# Shaping a nanobody against an Oxalobacteraceae DUF3617 protein

The target is a DUF3617 domain-containing protein from Oxalobacteraceae, possibly just one domain of it.

Target sequence: MTYLAAVIAMLLMTHSHADDKGKWTGMNKPLADATYLVYSGESGDRGPPTNTDRKLAIAIRGQAAKEIFDAIGPDAKGVSCSLEDGERMRSKGEVWCSYMPNDGYMCFLGFNLRTGKPHSGGTC

Starting nanobody: QVQLQESGGGLVQPGGSLRLSCAASGFTIKFIPLSWVRQAPGEGREWVSYISAGGKTTYYADSVKGRFTIARDNVKNTLYLLMDSLKSDDTAVYYCARPGLKMGTGRPVGGKVVWGQGTQVTVSS

Predicted structure:
Amino acid sequence: MTYLAAVIAMLLMTHSHADDKGKWTGMNKPLADATYLVYSGESGDRGPPTNTDRKLAIAIRGQAAKEIFDAIGPDAKGVSCSLEDGERMRSKGEVWCSYMPNDGYMCFLGFNLRTGKPHSGGTC
Amino acid sequence: QVQLQESGGGLVQPGGSLRLSCAASGFTIKFIPLSWVRQAPGEGREWVSYISAGGKTTYYADSVKGRFTIARDNVKNTLYLLMDSLKSDDTAVYYCARPGLKMGTGRPVGGKVVWGQGTQVTVSS
Repeated sequence: MTYLAAVIAMLLMTHSHADDKGKWTGMNKPLADATYLVYSGESGDRGPPTNTDRKLAIAIRGQAAKEIFDAIGPDAKGVSCSLEDGERMRSKGEVWCSYMPNDGYMCFLGFNLRTGKPHSGGTC
Repeated sequence: QVQLQESGGGLVQPGGSLRLSCAASGFTIKFIPLSWVRQAPGEGREWVSYISAGGKTTYYADSVKGRFTIARDNVKNTLYLLMDSLKSDDTAVYYCARPGLKMGTGRPVGGKVVWGQGTQVTVSS
């Protein structure tokens, strides 16, 4: 009896931790709203990756993008991609994020896959 | 204040050449695709040329292909249109244009465009 109850309590505790939304737990979260591209060239002129030019872009939306956006502040002044009212832009190095009232948060991460160095954050 | 300012227009004879400039202020043109558009008297605006943010992809209207060259200088924050073999049909006010773009895609979004004030090109003998 006591052994089974202890196992159930441990399972409930781990399940309860997984359900504690908004709390920082130190555990990885899924990137449900993310896309990636492995490519060559620059933004606007991207093509298939090559042996000499191979980069990664990751577009992140949703809660993960909000957390990144909040962490890299403040808002950039006088910077806009969409020219729409309410757009907010943030960047730190090669990390770029935007917020639109009717579209939410979006962030771009990237790396040069030949060197491992950060490459091109968000651009228009 | 986001602004575009065209210059370099003028009166030229058929067969002549001009270089138009479009100086951007209040934003950097780096990573932003840009266009030239023209408007002849009594007509709507006609798209002329496009250049990608990286500068490697260019497009031209059929009416100017082979005669006009679009270029960008991201260090000077300036867009150019090199016009050769000018014809009377090229007479127009020339505008540079920067549309609203969806971040990361380079695709137009919304209906807003930043225009310059324009520069007059007149080709007549």

The site combines a strand surface, including target M89, W96 and F108, with three loop segments: E42 to D45, G78 to E84, and the C-terminal G122 to C124. The nanobody meets it mainly through its three binding loops, CDR1, CDR2 and CDR3. All complexes here are computer models, so every outcome is a prediction rather than a measurement. Each trial makes one substitution in the working design, the best nanobody so far, and is compared with it.

## Around target L83, D45 and the C-terminus

Trial 1, K112W in CDR3, gives a far poorer predicted binder. The lysine lies against target L83 and hydrogen bonds to its backbone, whereas the tryptophan variant has no reliably modelled position on the target. A rigid ring may not fit where a flexible chain does.

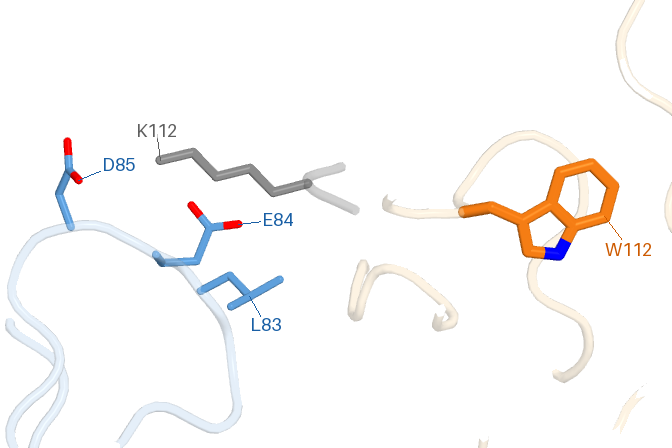
K112W beside target L83, E84 and D85, with the old side chain in gray, the new one in orange and target residues in blue. Dashes in these pictures mark polar contacts in a single prediction; the text counts only contacts that most of the models share.

Trial 2 puts I32W into CDR1, and the result is far inferior by the score. The isoleucine rests on target C124. With tryptophan the complex is too uncertain to read, though limited room beside the target's last residue is a plausible cause.

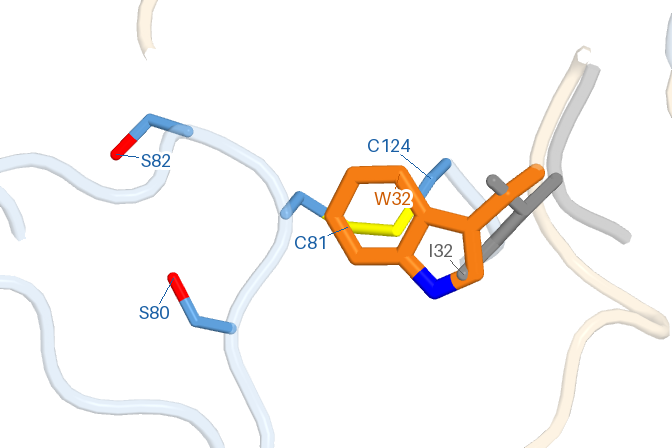
I32W with target S80, C81, S82 and C124.

In trial 3, K56N in CDR2 leaves the score about level. The lysine leans on target D45 and bonds to it through the backbone, while asparagine makes no consistent contact. This particular link to D45 therefore seems dispensable, but the working design keeps its lysine.

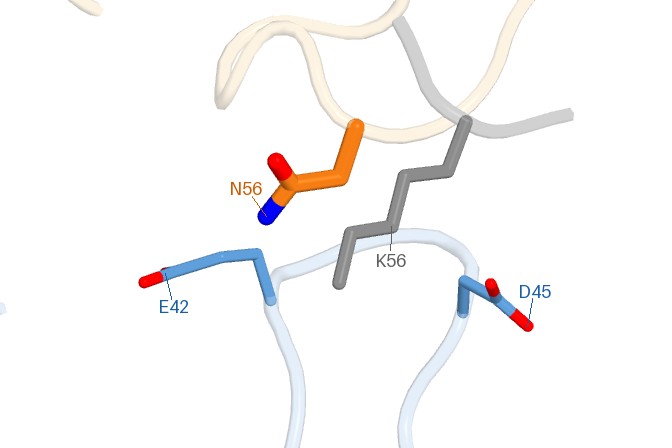
K56N near target E42 and D45.

Trial 4, F31L in CDR1, yields a comparable predicted binder and is not adopted. Leucine retains the phenylalanine's contact with target T123, reaches W96 and adds a backbone hydrogen bond with C124. Meanwhile binder M103 loses target C97 and S98, so gains and losses may cancel.

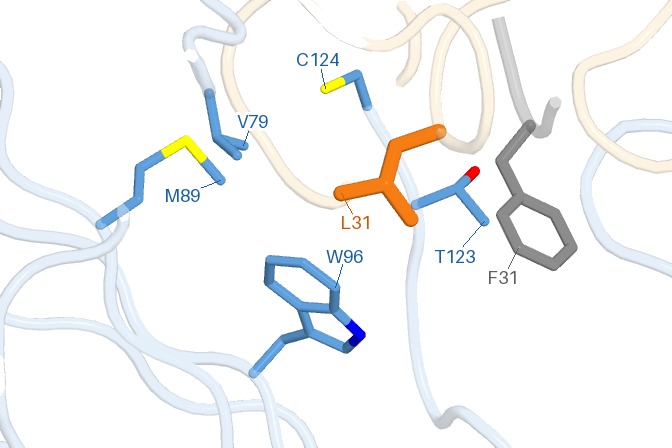
F31L among target V79, M89, W96, T123 and C124.

## CDR3 along the target's loops

Trial 5 is L101S, a much poorer predicted binder. The leucine bridges two target segments, pairing its backbone with those of C81 and S82 while packing against C124. The serine variant finds no dependable pose. Serine could make the same backbone bonds, which suggests that the nonpolar side chain helps seat this stretch.

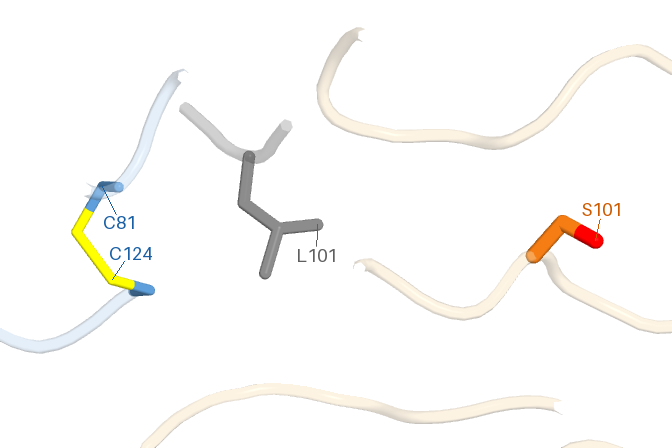
L101S next to target C81 and C124.

With V113P, trial 6 is far inferior by the score. The valine only grazes target L83, yet replacing it leaves the nanobody's placement uncertain. Lost contact hardly explains that; proline, which lacks an amide hydrogen and restricts the backbone, may distort the base of CDR3.

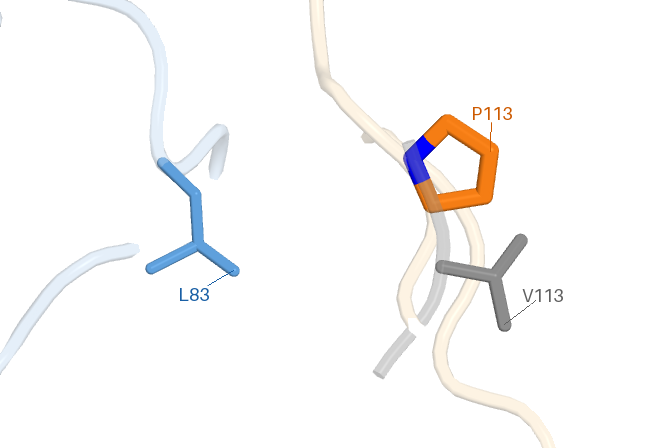
V113P beside target L83.

Trial 7 is G110E, a better predicted binder, and it becomes the working design. The glycine just brushes target E84, and the glutamate has no lasting contact with the target, so the contacts here do not explain the gain. Replacing a flexible glycine might favor the loop's bound shape.

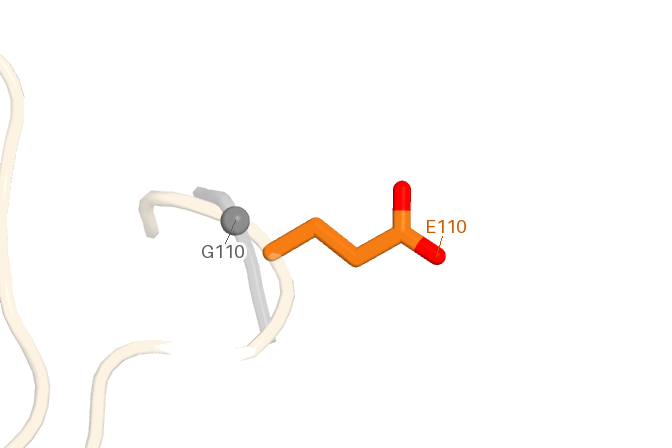
G110E, with the old binder laid onto the new pose and no target residue near enough to draw.

In trial 8, T105V is inferior by the score to this new working design. The threonine's backbone hydrogen bonds with that of target C124. With valine, both this bond and the one from binder G106 to the same residue disappear. The two side chains are similar in size, so the hydroxyl may help shape the turn.

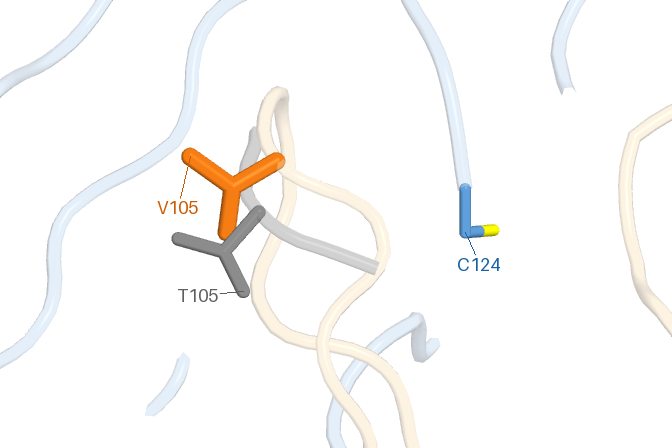
T105V beside target C124.

Trial 9 repeats L101S, now alongside binder E110, and again produces a far poorer predicted binder. The leucine's hold on target C81, S82 and C124 gives way to an unresolved complex. Whatever the glutamate contributes, it does not appear to compensate.

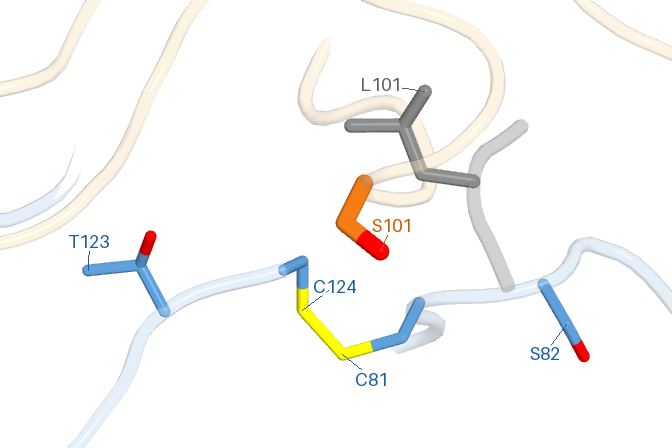
L101S with target C81, S82, T123 and C124.

## The CDR2 turn and the strand surface

Trial 10, G54N in CDR2, is inferior by the score. The glycine's backbone hydrogen bonds to target D45 and to the backbone of S43, whereas asparagine scarcely reaches D45. Binder S52 and G55 also lose their bonds to that aspartate, and binder F31 leaves target C124. The turn probably depends on glycine's small size or backbone freedom.

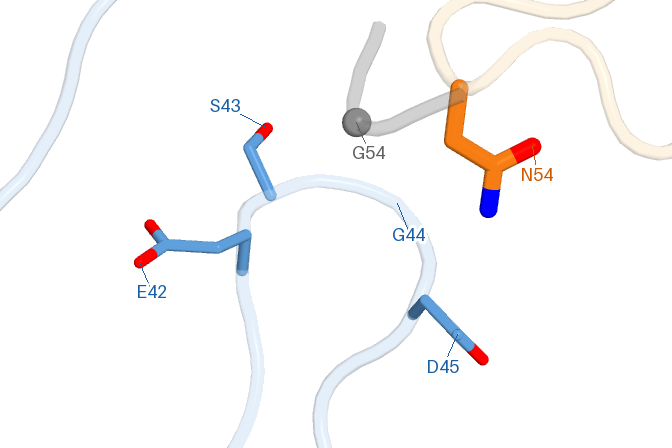
G54N against target E42, S43, G44 and D45.

Trial 11, M103F in CDR3, is superior by the score and is carried forward. The methionine sits among target C81, M89, W96, S98 and F108. Phenylalanine keeps all of these and adds target C97 and M106. This largely nonpolar patch is rich in aromatic and sulfur-containing side chains, and a broad, rigid ring plausibly fills it better than a thin chain.

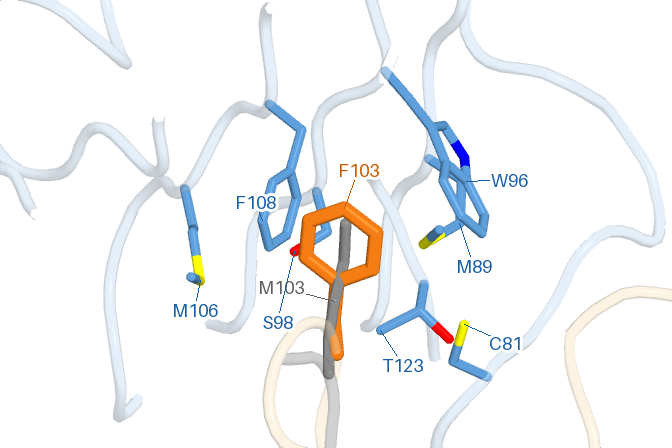
M103F among target C81, M89, W96, S98, M106 and F108.

Trial 12 brings A53L into CDR2 and gives a poorer predicted binder. Leucine turns the alanine's glancing contact with target S43 into real packing, but binder G55 and K56 lose their backbone bonds to target D45. The extra bulk seems to lever the turn away from the carboxylate.

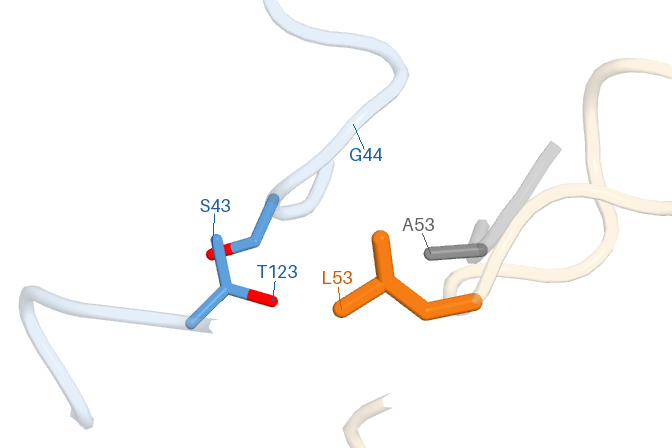
A53L with target S43, G44 and T123.

## Around target G78 to L83

In trial 13, R98L in CDR3 makes a poorer predicted binder. Both side chains lie against target L83, but only arginine can hydrogen bond to the backbone of target S80 and C81. Binder F27 and T28 pick up contacts with target G78, apparently too little to replace that polar anchor.

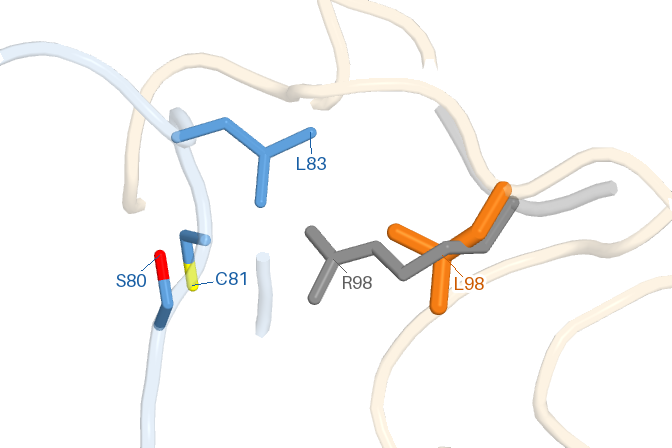
R98L beside target S80, C81 and L83.

Trial 14, G26I in CDR1, is about equal by the score and is not retained. The glycine skims target G78 and V79, while isoleucine settles against G78, and binder A53 gains contact with target S43. Extra packing at this edge seems to count for little.

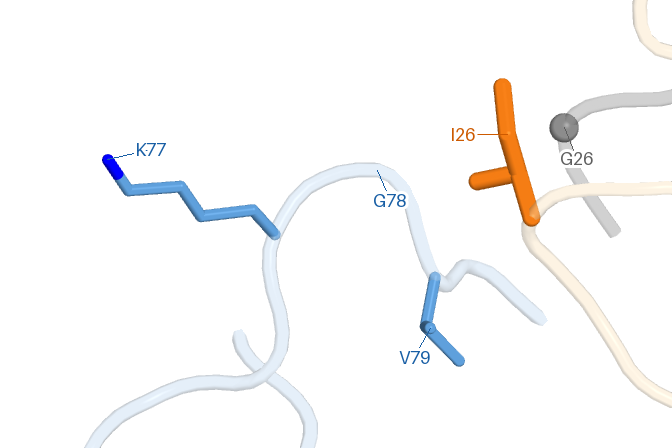
G26I near target K77, G78 and V79.

## Target T123 and the D45 loop

Trial 15 places G104I in CDR3, which proves inferior by the score. The glycine pairs backbone to backbone with target T123; isoleucine instead contacts target A59, R61, M106 and F108. Other additions include a salt bridge from binder K102 to target E84, but binder G106 loses its bond with target C124, and binder F31 leaves target W96. Pairing with the C-terminus appears to be worth more than the added packing.

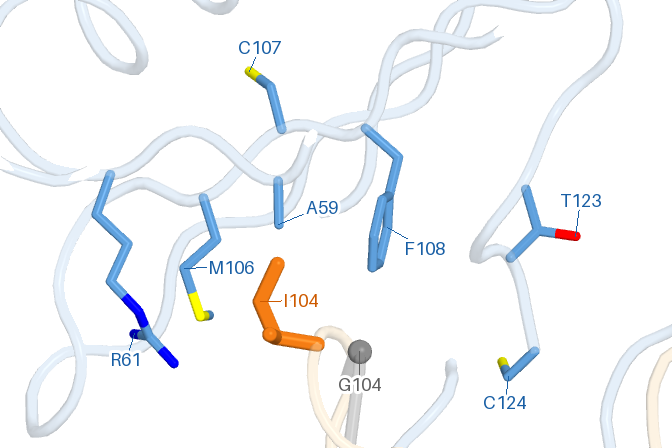
G104I among target A59, R61, M106, F108, T123 and C124.

Trial 16, S52N in CDR2, results in a much poorer predicted binder. The serine hydrogen bonds to target D45, while asparagine makes only faint contact with G44 and D45. Binder T57 also loses its backbone and side-chain bonds to the aspartate, and binder F31 parts from target W96. The longer amide probably cannot fit an arrangement built around a short hydroxyl.

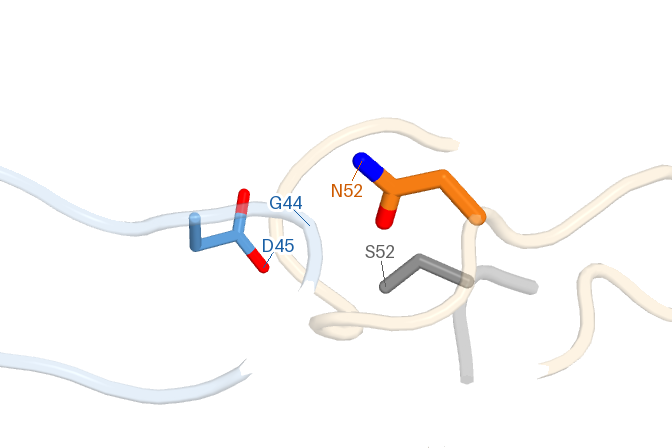
S52N beside target G44 and D45.

In trial 17, G55F in CDR2 is far inferior by the score. The glycine's backbone bonds to target D45, whereas phenylalanine finds no stable partner and the nanobody shifts on the target. Binder G54 loses its bond to target S43, binder K56 its bond to target D45, and binder F31 its contact with target W96. A bulky residue likely forces the turn into another shape.

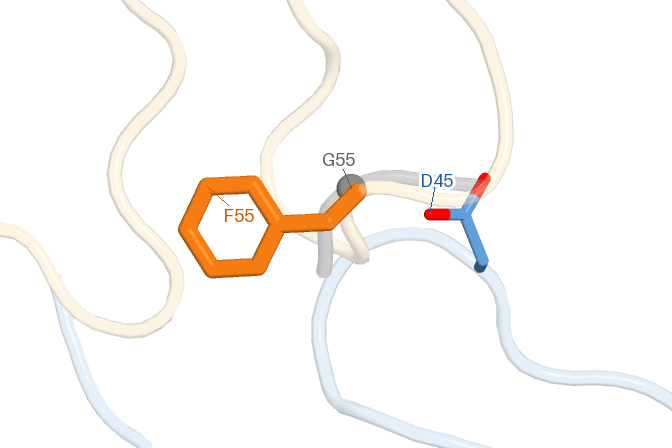
G55F near target D45.

## What this target wants from a binder

The best design overall carries G110E/M103F. It is a far better predicted binder than the starting nanobody, and its interface is modelled with confidence.

Final sequence: QVQLQESGGGLVQPGGSLRLSCAASGFTIKFIPLSWVRQAPGEGREWVSYISAGGKTTYYADSVKGRFTIARDNVKNTLYLLMDSLKSDDTAVYYCARPGLKFGTGRPVEGKVVWGQGTQVTVSS

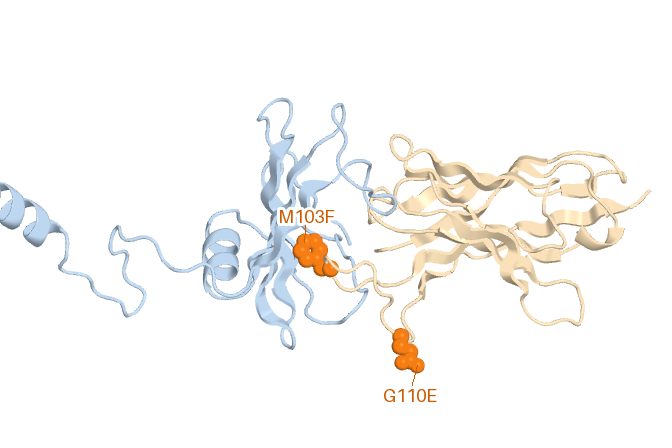
The final complex, with the target in pale blue, the binder in pale orange and the G110E/M103F side chains as orange spheres.

The predictions favor a nonpolar anchor surrounded by precise backbone hydrogen bonds. Phenylalanine at binder position 103 covers the strand patch around target M89, W96 and F108. Binder I32 and L101 supply medium-sized aliphatic side chains against target C124, while binder R98 and K112 offer long chains with polar tips to the target's S80 to E84 stretch. Glutamate is preferred over glycine at binder position 110, although it has no steady partner.

The predictions also favor keeping the turns compact. In CDR2, S52, A53, G54, G55 and T57 form a cradle of hydroxyls and backbone groups for target D45. In CDR3, G104, T105 and G106 align the backbone with target T123 and C124. Binder positions 26, 31 and 56 each tolerate the one substitution tried, without a predicted gain.

The changes to avoid are added bulk in those turns, tryptophan at binder position 32 or 112, proline at 113, serine at 101, and removal of the polar group at 98 or 105. In these models, new packing does not pay when it costs the hydrogen-bond networks that position the loops.